# An antibody Fv against an ABM domain-containing protein

The most distinctive residue of this site is a loop proline, whose rigid, nonpolar ring lies just beyond the end of a helix. It belongs to our target, an ABM domain-containing protein. All structures and binding effects here are computed, not measured.

Target sequence: MYLVVFRNRKRADIDSAAYAADADRMDELARAQPGFLSFKSYVADDGEVIALSEWADEAAALAWRRVAEHAEVQAKGRRDYYESYTLFAGTPGRVHRFPSEPTDGAEPADRAEPC

Starting Fv: VH: DVQLQESGPSLVKPSQTLSLTCSVTGDSYSNSQISWIRKFPGNRLEYMGYVQYNGEIKYNPSLKSRISITRDTSKNQYYLDLNSVTTEDTATYYCANNGGLYWGQGTLVTVSA VL: DIVLTQSPATLSVTPGNSVSLSCRASQSVLIALHWYQQKSHESPRLLIKYADELHSGIPSRFSGSGSGTDFTLSINSVETEDFGMYFCQQAVKFPFTFGGGTKLEIK

Here is the predicted structure of the unmutated complex.
Amino acid sequence: MYLVVFRNRKRADIDSAAYAADADRMDELARAQPGFLSFKSYVADDGEVIALSEWADEAAALAWRRVAEHAEVQAKGRRDYYESYTLFAGTPGRVHRFPSEPTDGAEPADRAEPC
Amino acid sequence: DVQLQESGPSLVKPSQTLSLTCSVTGDSYSNSQISWIRKFPGNRLEYMGYVQYNGEIKYNPSLKSRISITRDTSKNQYYLDLNSVTTEDTATYYCANNGGLYWGQGTLVTVSA
Amino acid sequence: DIVLTQSPATLSVTPGNSVSLSCRASQSVLIALHWYQQKSHESPRLLIKYADELHSGIPSRFSGSGSGTDFTLSINSVETEDFGMYFCQQAVKFPFTFGGGTKLEIK
């Protein structure tokens, strides 16, 4: 697994409809790439955004970046949406999921709160 | 290296279900997406569907509800079912990984009465 | 669906000469355009990925160019093992689609 986290703040004076259309296009494009696992954006109360994508490996994430860079060049001016951003990328040292992946043949119990 | 191999019947009767297996061996890194692709007589290729590493499945709308793709990750096997076949489903069927980095040898399936 | 139109349908060439194969997309596929070779009774072989990236193990006489809607596969000094079918494929929008192919044959 390889994670890419784009933490950003948008400029106050951007065209919100244009941004939303560009963001939707990039989401669709990412989902079409080999090795894509997941993508989701989160907005904090103060307006800061975290866009989190998960990829099978670094090679898949690098291939995605190459495609995304080409799309950004064609979009011209869209680089000016952000007041600030930080990109984090890497392989997580530990991954823990709750609940676990389902087991074959087991009937799931209706269960209480996880730890 | 990754090796993919298709297996299943070479002859299927109209209205039956075509069922194929893709067995994948080698480096598990290269199995992030497994696709089913078929080649009709006359060299037309059709991308039938895929399963992603995360289990997400996509089907070509041209196949609608006739297609089913499943997998067994413990055996590293991927399955294609195509229901209600007609002679127009006669094709060579391939499985491929990561958008076509490696392809299986292909298996010719003839649909004939 | 995104339509890929390959031209010419058939290209006759004397070994040693150079050729170019065209693939045109009905809408932009950015650089997510791949080229495959398929010889008789063989499975497709990836030649070029992402428009211009030569796949590992493919001879350097093969090259790709283009972006958006117009793409070219070039073969410099065609060899006898190069005869066969050539397909382009887009990987931008599902369902992924293939061109109709160009047959490269001996003149």

Numbering runs sequentially along each chain. H: and L: mark the binder's heavy and light chains, and unprefixed residues belong to the target. Each variant is built on the working design, the best so far.

At the start, the light chain makes most of the contacts. L:L30 lies against L29, H70 and A71, L:I31 against R66, V67 and H70, and L:Y50 against A63 and V67. L:D52 and L:E53 form salt bridges with R66, while L:V92 meets L29 and L:F96 meets A32. From the heavy chain, H:Y53 rests on L37.

## The light chain and the helices

Introduced into the working design, H:N98I + L:L30Q is predicted to impair binding. H:N98 only grazes P34, whereas L:L30 covers a largely nonpolar patch that may suit an amide poorly. The variant has no reliable pose, so its contacts are unknown.

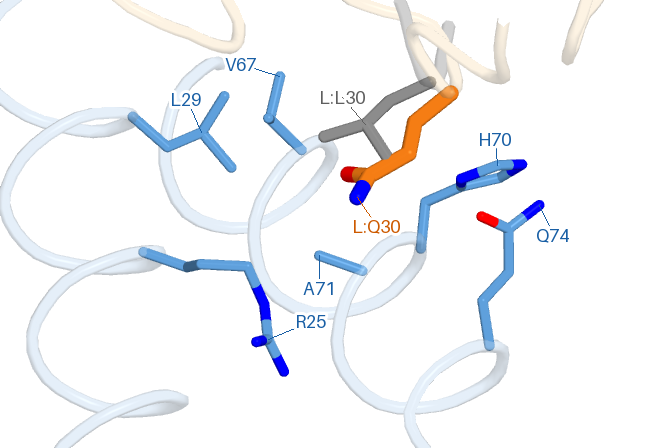
L:L30Q is shown near L29, H70 and A71, with the old side chain gray, the new one orange and target residues blue. Throughout, dashed lines are the polar contacts of just the one model drawn; the text counts only contacts that most of the models share.

H:G99R + L:I31Y should, by prediction, come out far behind the working design. H:G99 brushes P34, and L:I31 fits against R66, V67 and H70. Both replacements are larger, so crowding is plausible, but there is no dependable structure to confirm it.

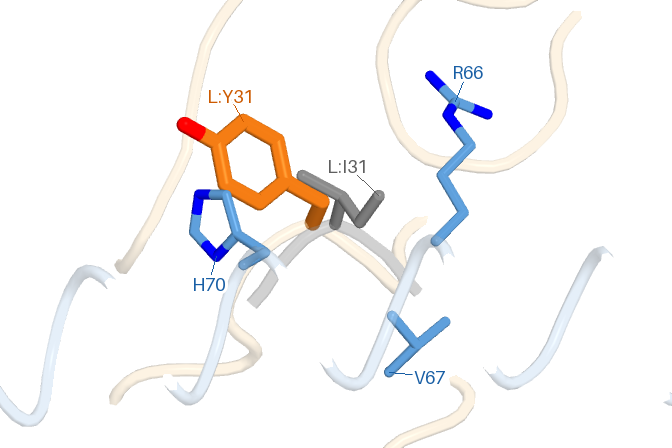
L:I31Y is overlaid on the working design's pose beside R66, V67 and H70.

L:L30R + L:Y50W is a large predicted regression. It puts a charge where leucine meets L29, H70 and A71, and enlarges the ring facing A63 and V67. The new pose is uncertain, and we cannot separate the two effects.

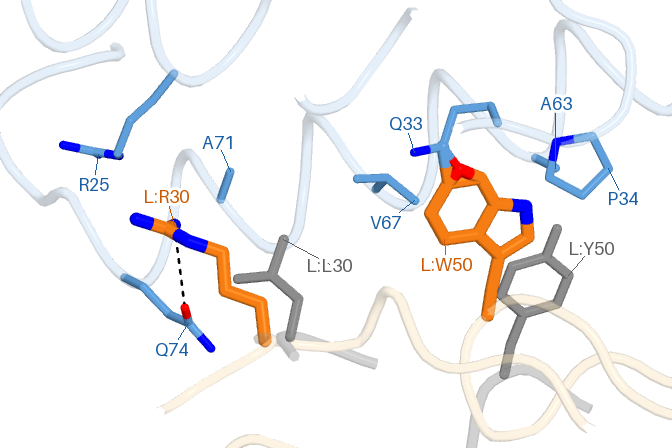
L:Y50W and L:L30R appear with R25, Q33, P34, A63, V67 and A71.

With L:I31N + L:Y50I + L:V92W, the binder is expected to bind far worse. Three side chains that contact the helices change together: one turns polar, one loses its ring, and the one on L29 grows much bulkier. Any could be responsible, and the variant cannot be placed with confidence.

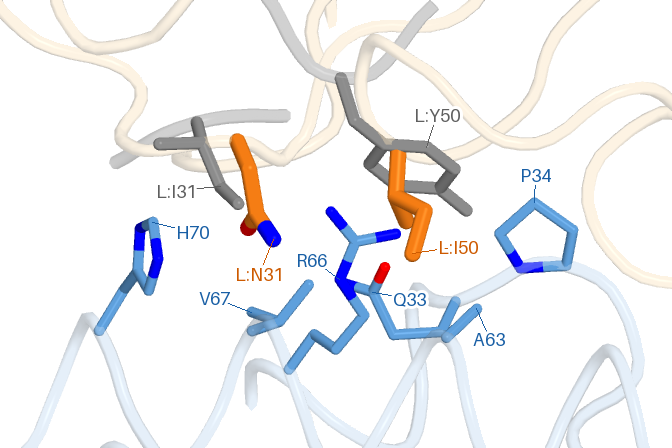
L:Y50I and L:I31N appear with P34, A63, R66, V67 and H70.

## The heavy chain around L37

The modelled interface of H:N54S + H:L101E is likely better than that of the working design. H:N54 has no stable contact, and the serine only brushes L37. Position H:101 makes no lasting contact as either residue. The pose shifts, but these contacts do not explain the gain. Both mutations are carried forward.

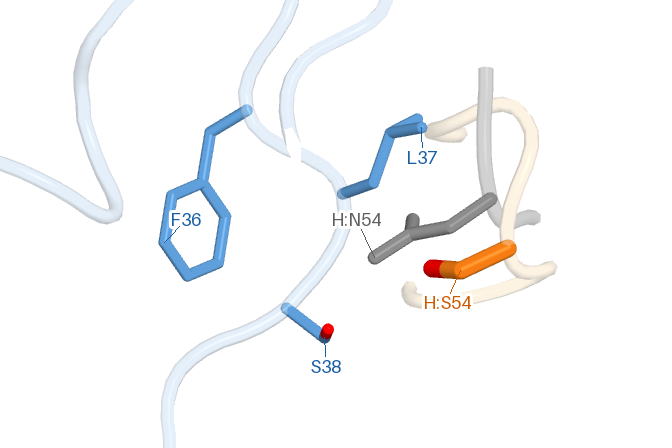
H:N54S is shown beside F36, L37 and S38.

Swapping in H:Y29H + H:Y53A + L:I31L leaves predicted binding about the same. Position H:29 loses a faint contact with A56, and H:A53 scarcely reaches L37. L:L31 keeps R66 and H70 but releases V67. Elsewhere, H:Q33 settles against P34 and H:Q52 hydrogen-bonds to the backbone of Q33, perhaps offsetting the losses. The working design is unchanged.

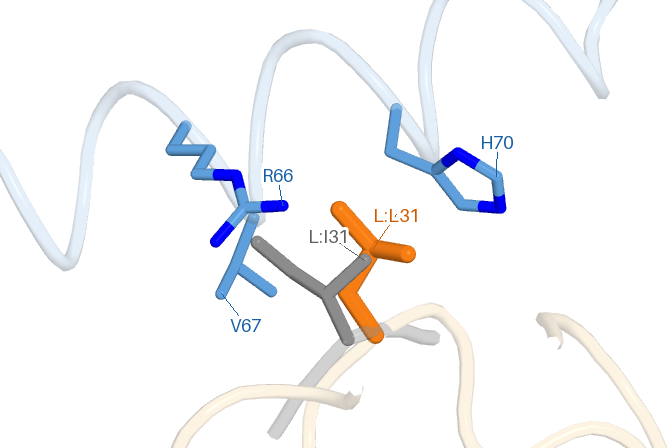
L:I31L is shown against R66, V67 and H70.

## The loop at Q33 and P34

H:N31Y + L:A91F is predicted to come out ahead of the working design. H:N31 has no steady partner, whereas the tyrosine lies against M1 and L37. L:F91 keeps the alanine's backbone hydrogen bond to Q33 and adds packing against P34.

The pose moves as well: H:Q52 meets F36, H:Y53 hydrogen-bonds to R97, and L:S28 loses its hydrogen bond to Q74. Both new rings plausibly help by covering nonpolar surface, though neither is tested alone. We keep both.

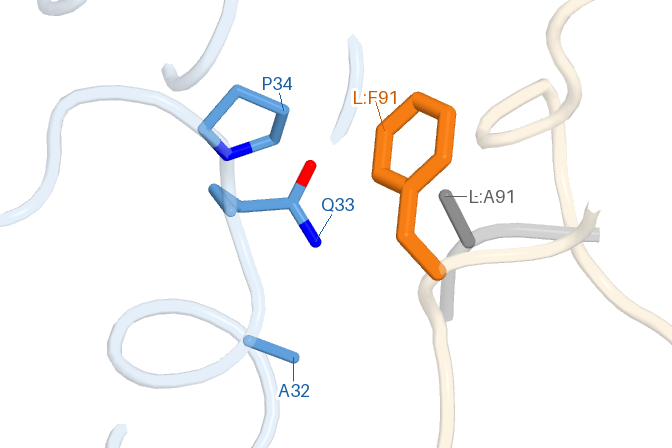
L:A91F is shown beside A32, Q33 and P34.

H:Q33Y + L:Y50F brings essentially no predicted change. Neither residue at H:33 holds a contact in this pose. L:F50 retains A63 and V67 and adds P34, while L:S28 regains its bond to Q74. The hydroxyl of L:Y50 seems dispensable here. Neither mutation is kept.

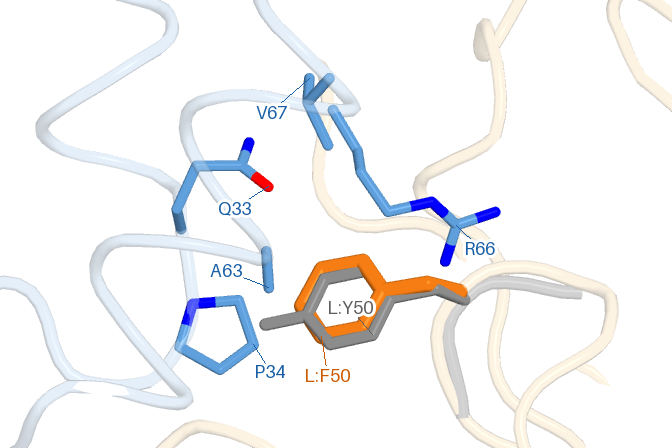
L:Y50F appears with Q33, P34, A63 and V67.

With H:S28T + H:S54N + L:Y50W, the binder is expected to bind better. L:W50 gives up V67, keeps A63, lies against P34 and hydrogen-bonds to Q33. An indole offers both a broad face and an NH donor, which may suit a proline next to a glutamine.

Position H:28 remains without a stable contact. H:S54, by now sharing a backbone hydrogen bond with D104, reverts to an asparagine that grazes R31, and H:Y29 gains contact with M1. All three mutations are carried forward. Tryptophan's fit here casts suspicion on L:L30R in the earlier pairing, although the surrounding design has also changed.

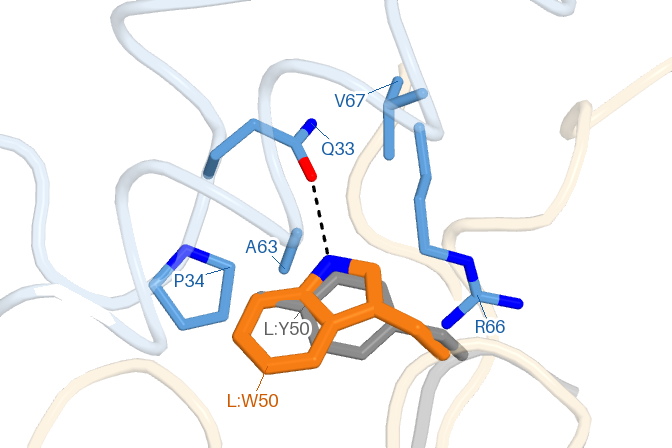
L:Y50W is shown among Q33, P34, A63 and V67.

The modelled interface of H:Y53F + L:L30G is likely far worse than that of the working design. The ring on L37 loses only a hydroxyl, but glycine removes the whole side chain facing L29, H70 and A71. No trustworthy pose emerges. Since an earlier variant tolerates alanine at H:53, the lost leucine is the likelier cause.

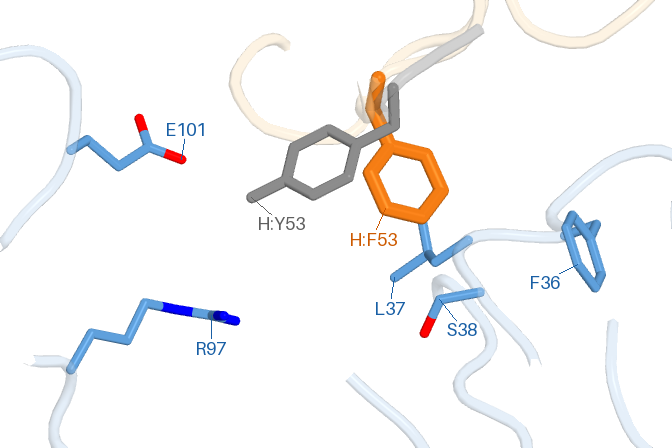
H:Y53F is overlaid on the working design's pose near F36, L37 and R97.

Introducing L:W50Y + L:F91A greatly impairs predicted binding. The tyrosine preserves tryptophan's contacts with Q33, P34 and A63 and adds V67. The alanine keeps the backbone bond to Q33 but loses P34. As the pose shifts, H:Y29 also loses M1 and R97. The contacts suggest that the ring at L:91 matters, though this double reversion does not isolate it.

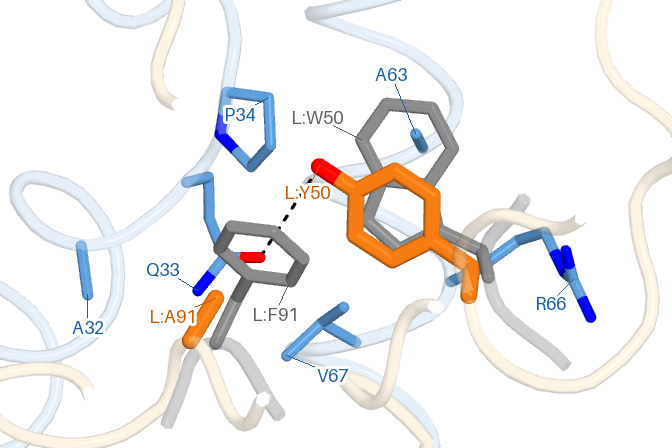
L:W50Y and L:F91A appear with A32, Q33, P34, A63 and V67.

## The arginines and their neighbours

H:Q52L + L:E53T should, by prediction, finish about level with the working design. Leucine turns light contact with R31 and F36 into packing against F36. Threonine replaces glutamate's packing and salt bridge at R66 with a hydrogen bond. A gain may cancel a loss, or both may matter little. Neither is kept.

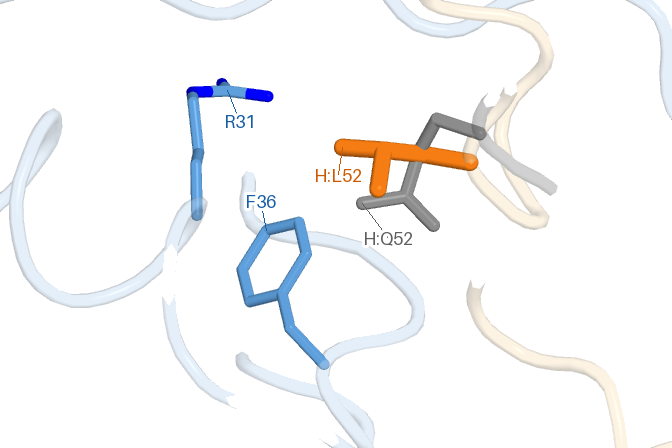
H:Q52L is shown beside R31 and F36.

H:N54A + H:E56S is a large computed regression. Position H:54 merely trades a glancing contact with R31 for one with L37. H:E56, however, forms a salt bridge with R31, and the short, neutral serine finds no stable partner. The pose shifts, and the lost charge pair is the most plausible cause.

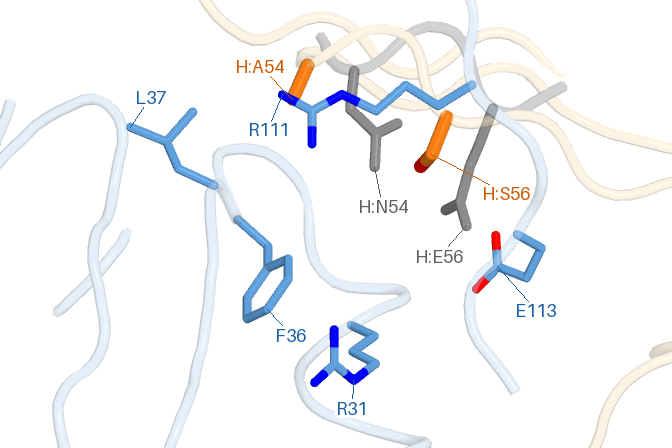
H:N54A and H:E56S appear with R31, F36 and L37.

## The proline loop and the adjoining strand

With L:A32V + L:F91Y, the binder is expected to bind far worse. L:A32 grazes Q33, whereas valine lies against V67. L:Y91 retains the backbone bond to Q33 but loses P34, and in the shifted pose L:L30 leaves L29. The added methyl groups, the hydroxyl or both may upset a close fit.

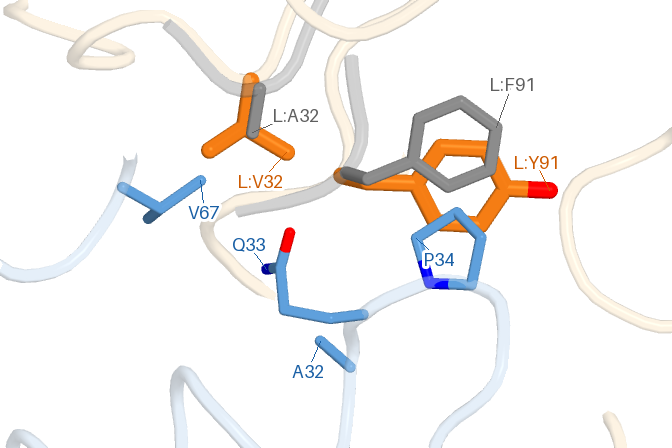
L:F91Y and L:A32V appear with A32, Q33, P34 and V67.

The modelled interface of H:Y29V + H:Y53R is likely worse than that of the working design. H:Y29 covers M1 and L37 and hydrogen-bonds to R97, and valine sustains none of this. H:R53 exchanges packing against L37 for a positive charge close to R97. The pose shifts, and both lost packing and repulsion may contribute.

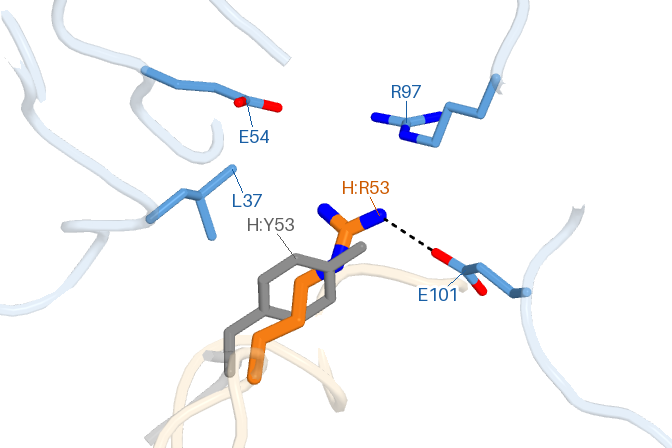
H:Y53R is shown near L37, E54, R97 and E101.

## The whole interface

The best design carries H:S28T + H:N31Y + H:L101E + L:Y50W + L:A91F. It is predicted to bind far better than the starting Fv, and its interface is modelled with confidence.

Final Fv: VH: DVQLQESGPSLVKPSQTLSLTCSVTGDTYSYSQISWIRKFPGNRLEYMGYVQYNGEIKYNPSLKSRISITRDTSKNQYYLDLNSVTTEDTATYYCANNGGEYWGQGTLVTVSA VL: DIVLTQSPATLSVTPGNSVSLSCRASQSVLIALHWYQQKSHESPRLLIKWADELHSGIPSRFSGSGSGTDFTLSINSVETEDFGMYFCQQFVKFPFTFGGGTKLEIK

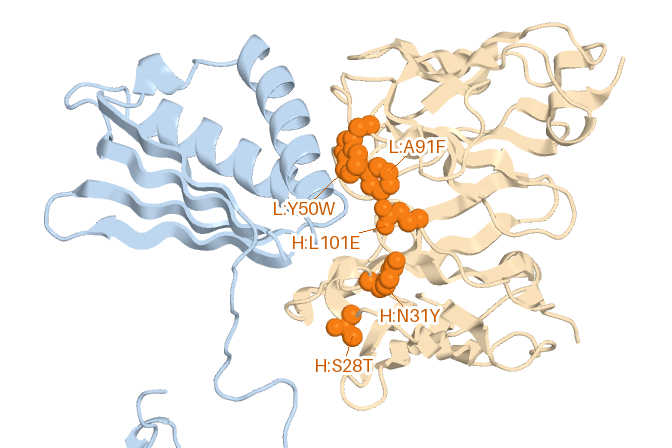
The final complex shows the target in pale blue, the binder in pale orange and side chains that differ from the start as orange spheres.

The predictions favor aromatic rings around P34: phenylalanine at L:91 and tryptophan at L:50, with both residues also hydrogen-bonding to Q33. H:N98 and L:H34 complete the packing around the proline. Along the helices, they favor leucine at L:30 and a similar aliphatic residue at L:31, supported by L:V92 and L:F96.

On the heavy chain, the favored design uses tyrosine at H:29 to span M1, L37 and R97, with H:S32 and H:Y53 also against L37. Acidic side chains meet two other arginines: H:E56 pairs with R31, and L:D52 and the apparently more replaceable L:E53 pair with R66.

Because every variant combines mutations, advice on single positions remains an inference. Within that limit, the predictions argue against polar residues or glycine at L:30, tyrosine or asparagine at L:31, alanine or tyrosine at L:91, a positive charge beside R97, and removing the acid that faces R31.